# Minibinder design against a putative pre-16S rRNA nuclease

The target is a putative pre-16S rRNA nuclease from Eubacteriales.

Target sequence: MIILGIDLGKARTGVAVCDRAEMLASPLCVIHERSKERLLERIAQLSEERRAEQIALGLPKNMDGSEGESAQNAREFGALLQEKTGLPVAFVDERGTTVTAHGYLNQTDVRGKKRKAVVDSVAAVIILQNYLDYRRNCL

Starting binder sequence: REEVARHYLRLYRRLRREGASRREAAAYADKWLRIVEVVEAQEPGDDRVFAAIGYVAIALFVRRRRRLQ

Predicted structure:
Amino acid sequence: MIILGIDLGKARTGVAVCDRAEMLASPLCVIHERSKERLLERIAQLSEERRAEQIALGLPKNMDGSEGESAQNAREFGALLQEKTGLPVAFVDERGTTVTAHGYLNQTDVRGKKRKAVVDSVAAVIILQNYLDYRRNCL
Amino acid sequence: REEVARHYLRLYRRLRREGASRREAAAYADKWLRIVEVVEAQEPGDDRVFAAIGYVAIALFVRRRRRLQ
Repeated sequence: MIILGIDLGKARTGVAVCDRAEMLASPLCVIHERSKERLLERIAQLSEERRAEQIALGLPKNMDGSEGESAQNAREFGALLQEKTGLPVAFVDERGTTVTAHGYLNQTDVRGKKRKAVVDSVAAVIILQNYLDYRRNCL
Repeated sequence: REEVARHYLRLYRRLRREGASRREAAAYADKWLRIVEVVEAQEPGDDRVFAAIGYVAIALFVRRRRRLQ
């Protein structure tokens, strides 16, 4: 199954993709878009171009597991995205994903804008890889 | 162009050391290099971006293999 992974952001949204084997997530792009409607259109276009069959959308819970405004926005976006694409949307708990991404990058000298761009790209890949590992194992 | 090829080969070799097949290493390195190209176009001339992306790519590859075992 070809699956897109989405890390929804205010100004930058990371997109990852896998192949039919579902073995390894890889980066696809970063969408620079603040308009919710245009962002939905761009993701729908990508899903068609890549022949995606499902979308994995990050759910940014608070560290204590509660769902704040960001998680509510993600759930609303996921519903709109399912309506627009006709694809099932799975929500993936992303607590600590950004902290983990920065943890990897702390072993490097990348800073500023370059660091932020890299973090945004790897966050979507981490989200998708976690989902693929779950699907494969059905733990 | 020549810098991109150098970064590709470095990532490929690291993936091979971690047990990736020739096909796996080539395909995965190529996909991560696309992100390097996008970031390089915005902030050119910084090998540290490639090193950072390569580090994450290797970490995810190793992490995936551990979960499958």

All structures and effects described here are computed predictions, not measurements, and real binding may differ.

## Variant 1

The binder takes arginine in place of Ile35, which rests on target Pro27, and histidine in place of Asp46, which forms a salt bridge with target Lys114. Our model estimates that these edits diminish binding.

The variant cannot be placed reliably, but adding charge at a nonpolar contact and removing an ion pair are both plausible costs. The starting design remains the parent sequence, which changes only when a variant improves on it.

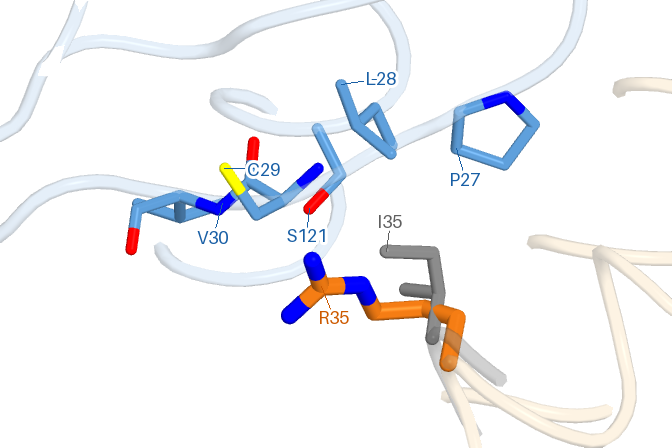
Arginine (orange) in place of Ile35 (gray), overlaid on the parent's pose, with target Pro27, Cys29 and Ser121 in blue. Only one of the repeated predictions is pictured each time, with dashes for its possible hydrogen bonds; some don't hold up in repeat predictions, and the text doesn't count them.

## Variant 2

Helix 3 takes glutamate in place of Arg48, which grazes target Asp109 and Val110, and lysine in place of Ile53, which contacts target Val118. The pair likely disfavors complex formation.

No dependable structure emerges. Glutamate may repel target Asp109, and lysine may be costly to bury against a valine.

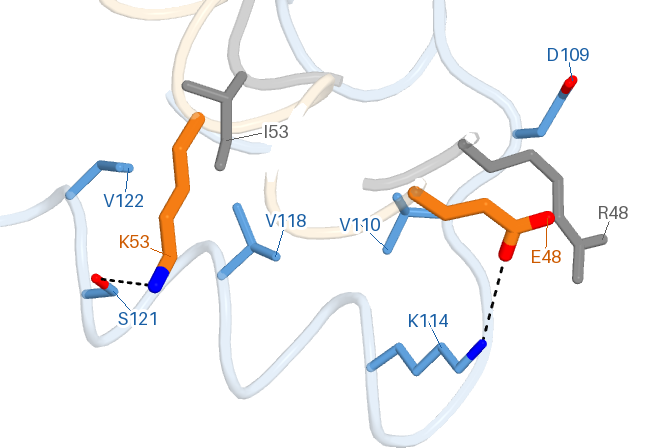
Lysine in place of Ile53 and glutamate in place of Arg48, near target Asp109, Val110 and Val118.

## Variant 3

This variant has isoleucine in place of Leu60, which lies against target Val125 and Ile126, and lysine in place of Arg67, the salt-bridge partner of target Asp133. Predicted binding under these edits is roughly preserved.

The pose is uncertain, though keeping each side chain's chemical class may explain the tolerance. Neither edit is kept.

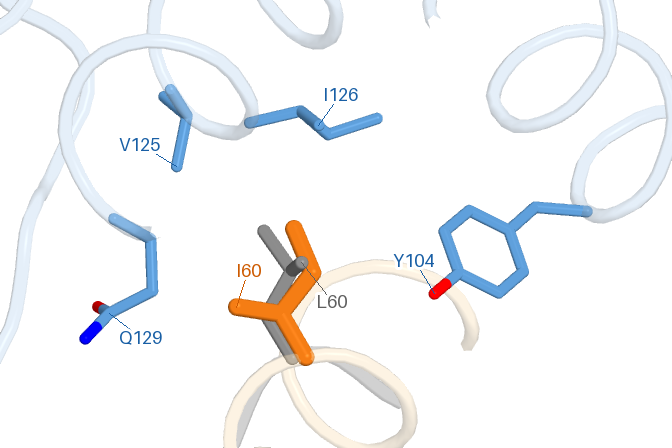
Isoleucine in place of Leu60, near target Tyr104, Val125 and Ile126.

## Variant 4

The edits are valine in place of Trp32, which covers target Pro27, Val122 and Val125, and threonine in place of Arg64, which touches target Met23 and Leu24. The computed verdict is a loss.

The new contacts are unresolved, but both replacements are short and beta-branched, so they may sacrifice packing and helix stability.

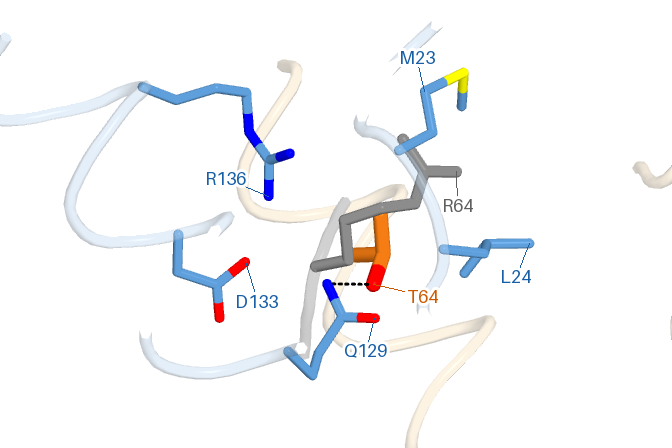
Threonine in place of Arg64, near target Met23, Leu24 and Asp133.

## Variant 5

The binder takes lysine in place of Asp46, which pairs with target Lys114, and leucine in place of Phe61, which contacts target Leu24. Our model estimates that binding weakens.

Without a trustworthy pose, the reason is tentative: an attraction to target Lys114 may become a repulsion, while leucine offers less nonpolar surface.

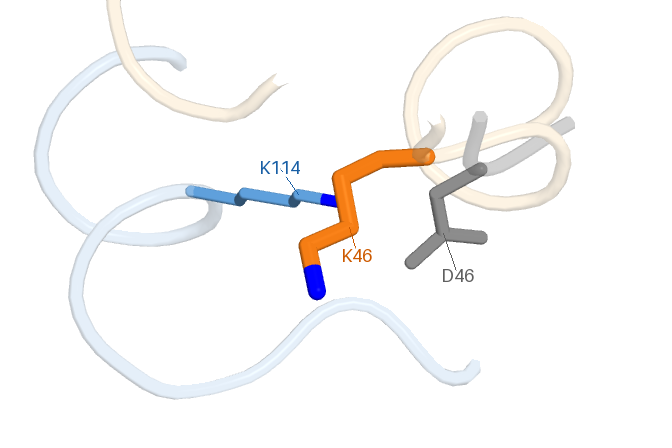
Lysine in place of Asp46, overlaid on the parent's pose, with target Lys114.

## Variant 6

The only edit is glutamine in place of Lys31, which leans on target Ser26 from helix 2. It likely favors complex formation strongly, and this variant becomes the parent sequence.

Gln31 contacts target Leu24 and hydrogen-bonds to the backbone of target Ala25. Binder Arg34 and Val38 now reach target Pro27, and binder Ile35 reaches target Val122, while binder Trp32 leaves both. The neutral amide probably anchors the helix at an exposed stretch of target backbone.

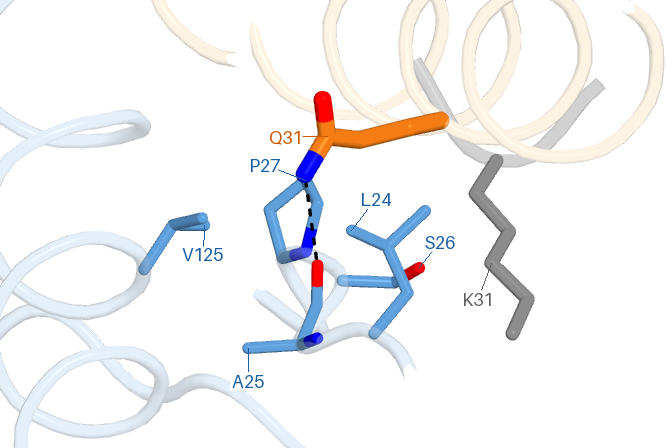
Glutamine in place of Lys31, with the old binder overlaid on the new pose, near target Leu24, Ala25 and Ser26.

## Variant 7

Leucine goes in place of Tyr55, which touches target Tyr104, Gln107 and Thr108, and histidine in place of Arg64, which bonds to the target's Met23 backbone and Asp133. Predicted binding under these edits is severely impaired.

Leu55 touches only target Gln107, without tyrosine's hydrogen bond to it, and His64 merely brushes target Arg136. Thinning contacts at two points along helix 3 together may be the cost, but neither edit is isolated.

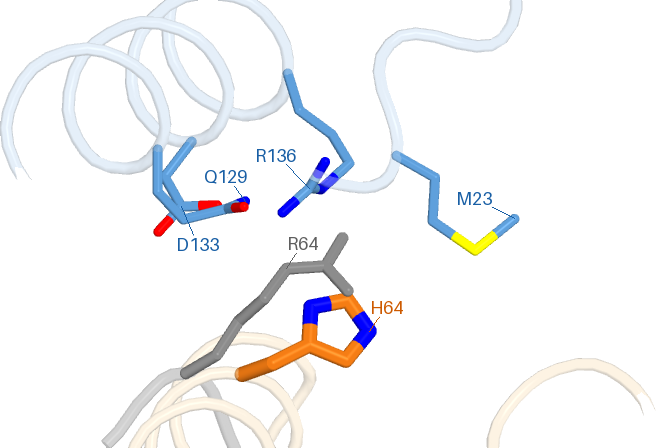
Histidine in place of Arg64, near target Met23, Asp133 and Arg136.

## Variant 8

Arginine goes in place of both Glu18, in helix 1, and Ala51, in helix 3. Neither original residue touches the target consistently. The computed verdict is a large gain, and both edits enter the parent sequence.

The arginines make no steady target contact either, and binder Glu43 loses a backbone hydrogen bond to target Lys114. The contacts do not explain the gain, though altered overall charge or binder stability might.

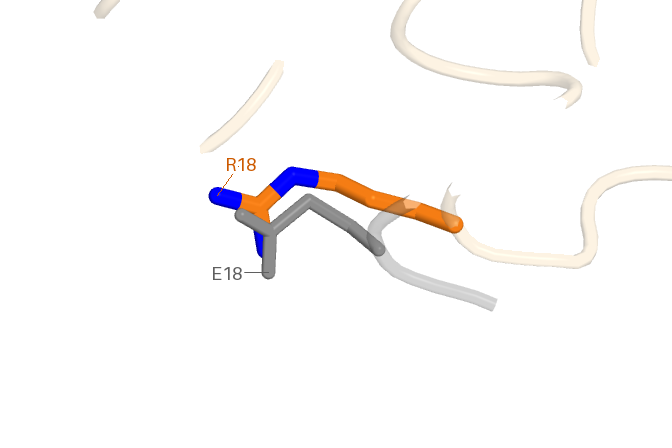
Arginine in place of Glu18, with no target residue near enough to draw.

## Variant 9

Helix 2 takes leucine in place of Arg34, which lies over target Ser26 and Pro27, and phenylalanine in place of Val39, which meets target Ala117 and Val118. Our model estimates that binding drops sharply.

Leu34 has no stable target partner, while Phe39 keeps valine's. The pose shifts, and binder Gln31 loses its hydrogen bond to the target backbone. The bulky ring may push the helix out of position.

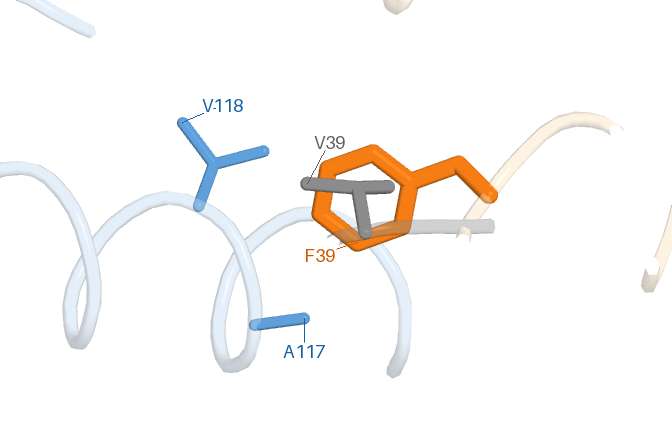
Phenylalanine in place of Val39, with the old binder overlaid on the new pose, near target Ala117 and Val118.

## Variant 10

The edits are leucine in place of Val38, nestled among target Pro27, Cys29 and Ser121, and proline in place of Leu60, which now touches target Tyr104. They likely disfavor complex formation strongly.

The model finds no reliable arrangement. Proline lacks the backbone amide hydrogen a helix needs and probably distorts helix 3, while leucine may crowd valine's site.

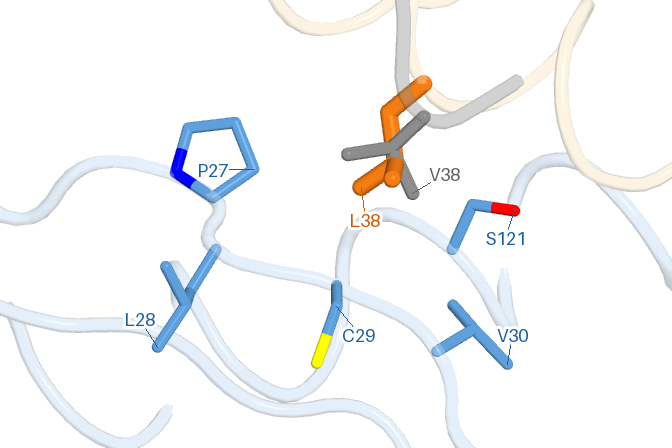
Leucine in place of Val38, near target Pro27, Cys29 and Ser121.

## Variant 11

Tyrosine goes in place of both Pro44, a loop residue with a backbone hydrogen bond to target Lys114, and Arg67, which pairs with target Asp133. Predicted binding under these edits is impaired.

Tyr44 meets target Ala117 and Tyr67 meets target Arg136, but the binder shifts and its Gln31 leaves target Leu24 and Ala25. The new packing apparently cannot repay the lost polar bonds.

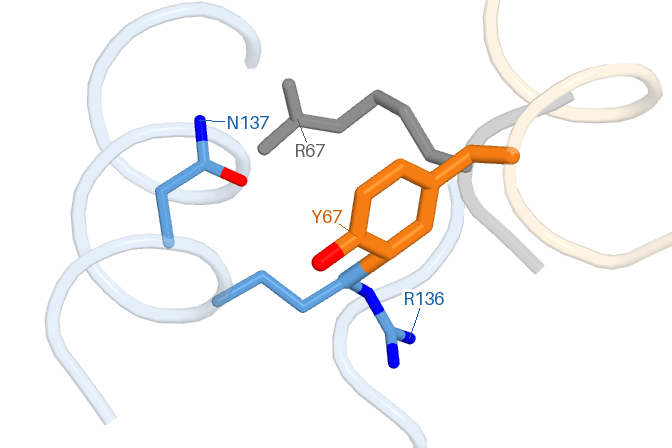
Tyrosine in place of Arg67, with the old binder overlaid on the new pose, near target Arg136 and Asn137.

## Variant 12

This variant has leucine in place of Ile35, which spans target Pro27 and Val122, and alanine in place of Arg67, the partner of target Asp133. The computed verdict is a loss.

Leu35 trades target Val122 for Ser121, which binder Val38 no longer touches, and Ala67 scarcely reaches target Asp133. The missing salt bridge, the altered packing or both may be responsible.

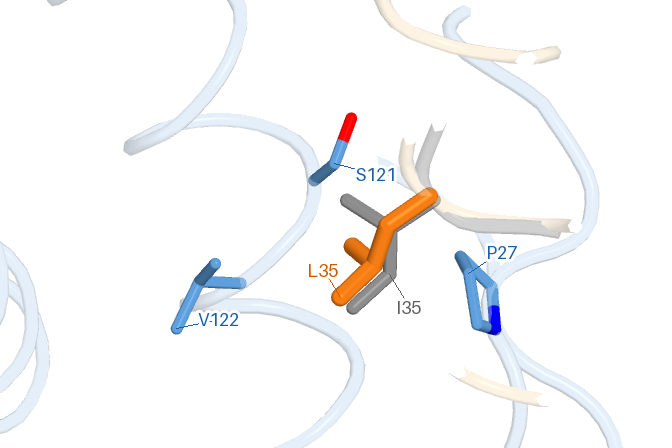
Leucine in place of Ile35, near target Pro27, Ser121 and Val122.

## Variant 13

The binder takes leucine in place of Ala27, which skims target Met23 and Leu24, and histidine in place of Arg48, which skims target Asp109 and Val110. Our model estimates that the pair greatly diminishes binding.

Leu27 makes no lasting target contact and His48 stays marginal. The harm may be indirect, since binder Gln31 leaves target Leu24 and binder Pro44 loses its bond to target Lys114.

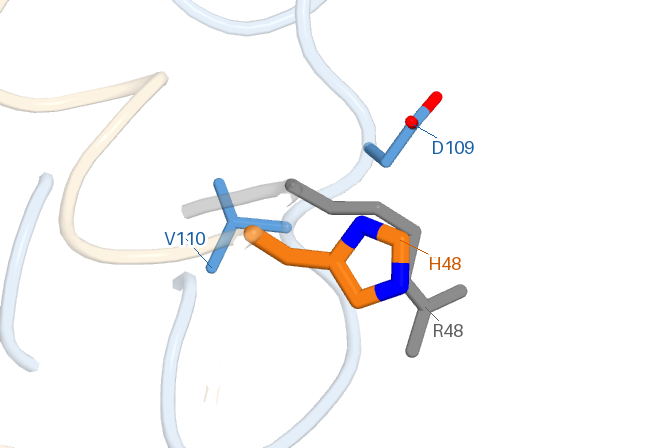
Histidine in place of Arg48, near target Asp109 and Val110.

## Variant 14

Isoleucine goes in place of Gln42, which contacts target Val30 and Ala117, and leucine in place of Ala52, which sits against target Thr108 and Val110. These edits likely disfavor complex formation by a wide margin.

Ile42 disengages, while Leu52 additionally reaches target Leu105 and Val118. The pose shifts, and binder Gln31 loses its bond to target Ala25. Leucine may act as a wedge, adding local contacts at the expense of the overall fit.

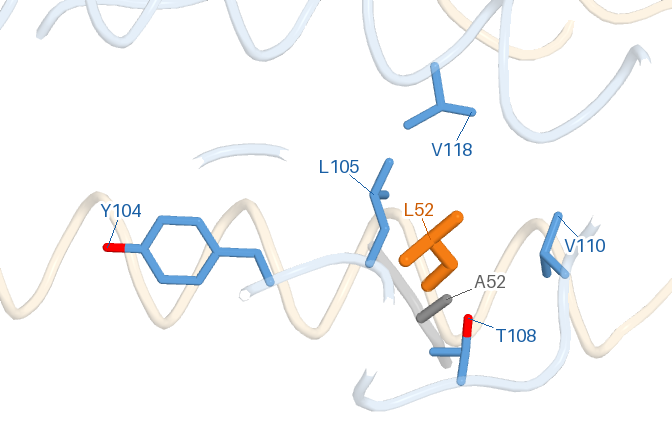
Leucine in place of Ala52, near target Leu105, Thr108, Val110 and Val118.

## Variant 15

The edits are alanine in place of Gln31, which engages target Leu24 and Ala25, and phenylalanine in place of Trp32, now without a regular target contact. Predicted binding under these edits is greatly impaired.

Ala31 only grazes target Leu24, and Phe32 gains no partner. Losing the amide's hydrogen bond is a likely cause, although the smaller ring may also matter.

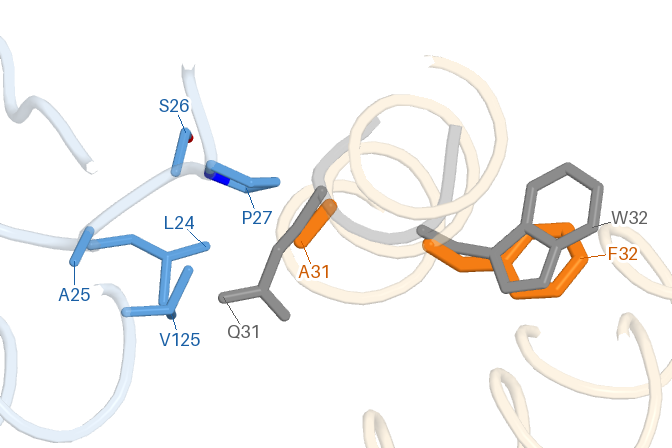
Alanine in place of Gln31 and phenylalanine in place of Trp32, near target Leu24, Ala25 and Pro27.

## Variant 16

Valine goes in place of Ala57, which has no steady target contact, and histidine in place of Arg64, which bonds to the target's Met23 backbone and Asp133 but lies near its like-charged Arg136. The computed verdict is a gain, and both edits join the parent sequence.

His64 hydrogen-bonds to target Asp133, and binder Arg67 gains a hydrogen bond to target Asn130. Histidine may ease repulsion, and valine may improve internal packing. In variant 7, histidine lacks this bond and accompanies a loss, so any benefit seems to depend on context.

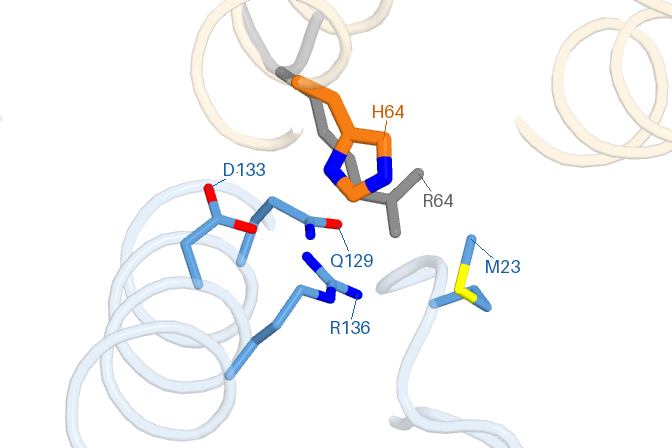
Histidine in place of Arg64, near target Met23, Gln129, Asp133 and Arg136.

## Variant 17

Alanine goes in place of both Leu9 and Trp32, neither of which steadily touches the target. Our model estimates that binding falls steeply.

Neither alanine engages the target. Binder Gln42 switches its hydrogen bond from target Ser121 to His32, and binder Arg67 loses its bond to target Asn130. The large side chains may support the fold that positions the interface.

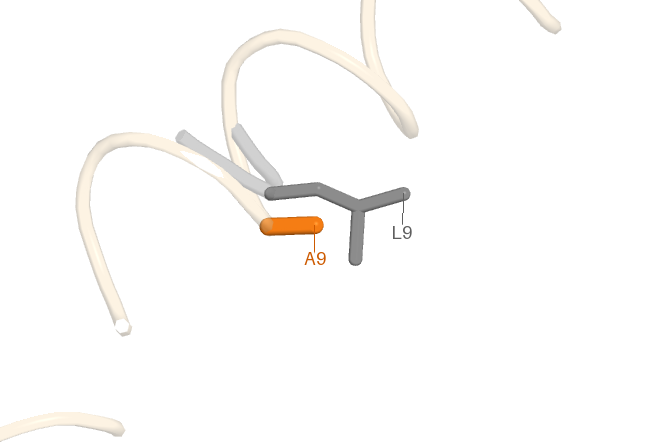
Alanine in place of Leu9, with no target residue near enough to draw.

## Variant 18

The binder takes glutamate in place of Gln42, which touches target Val30 and Ala117 and hydrogen-bonds to Ser121, and aspartate in place of Pro44, backbone-bonded to target Lys114. The pair likely disfavors complex formation.

Glu42 turns to bond with target His32, while Asp44 retains the backbone bond. Although binder Asp46 gains a salt bridge to target Lys114, losing glutamine's contacts or proline's rigidity may outweigh it.

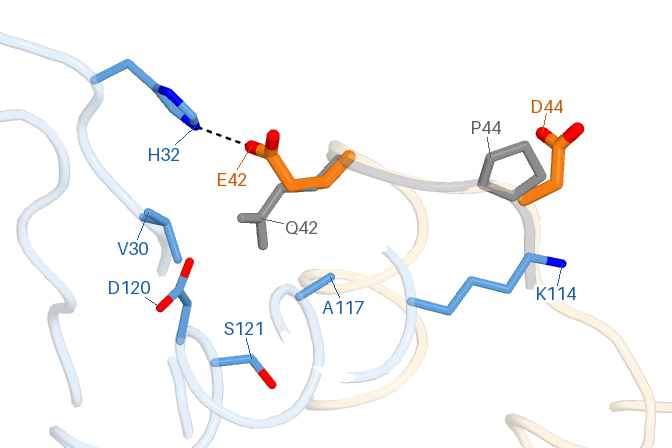
Glutamate in place of Gln42 and aspartate in place of Pro44, near target His32, Lys114 and Ser121.

## Variant 19

The single edit is threonine in place of Tyr55, which rests on target Tyr104 and hydrogen-bonds to target Gln107. Predicted binding under this edit is essentially preserved, and the parent sequence stays unchanged.

Thr55 only brushes target Tyr104 and Thr108, suggesting that the tyrosine's ring and hydrogen bond add little here.

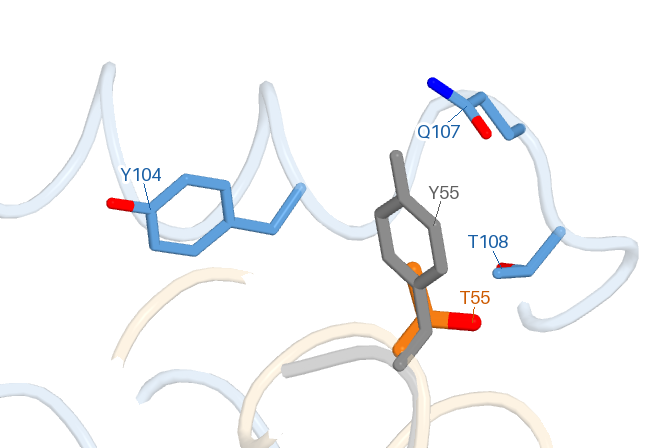
Threonine in place of Tyr55, near target Tyr104, Gln107 and Thr108.

## What the predictions favor

The best design is variant 16, predicted to bind far better than the start. Its edited residues are Arg18, Gln31, Arg51, Val57 and His64.

Final binder sequence: REEVARHYLRLYRRLRRRGASRREAAAYADQWLRIVEVVEAQEPGDDRVFRAIGYVVIALFVRHRRRLQ

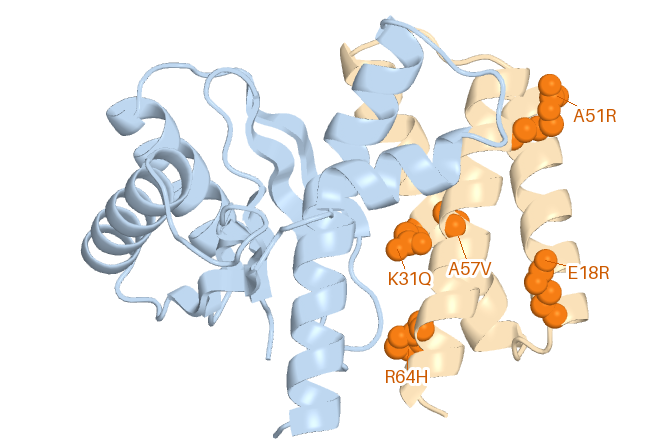
The final complex, with the target pale blue, the binder pale orange and side chains that differ from the start as orange spheres.

The predictions favor an interface carried by binder helices 2 and 3. The clearest preference is glutamine at binder position 31, bonding to the backbone of target Ala25, which is the only gain traced to a single edit. Most other preferences are inferred from paired edits.

Compact nonpolar side chains suit the middle: binder Ile35 and Val38 against target Pro27, Val39 and Ile53 against target Val118, and Ala52 against target Thr108 and Val110. Polar groups suit the edges: binder Gln42 at target Ser121, and binder Arg63, His64 and a positive residue at 67 around target Asn130 and Asp133. Binder position 55 tolerates threonine. Among binder residues without steady target contacts, the predictions favor the Arg18 and Arg51 pair and keeping Leu9 and Trp32.

They disfavor charge or extra bulk in the snug nonpolar sites, proline within helix 3, and changes that pull binder Gln31 away from the target backbone.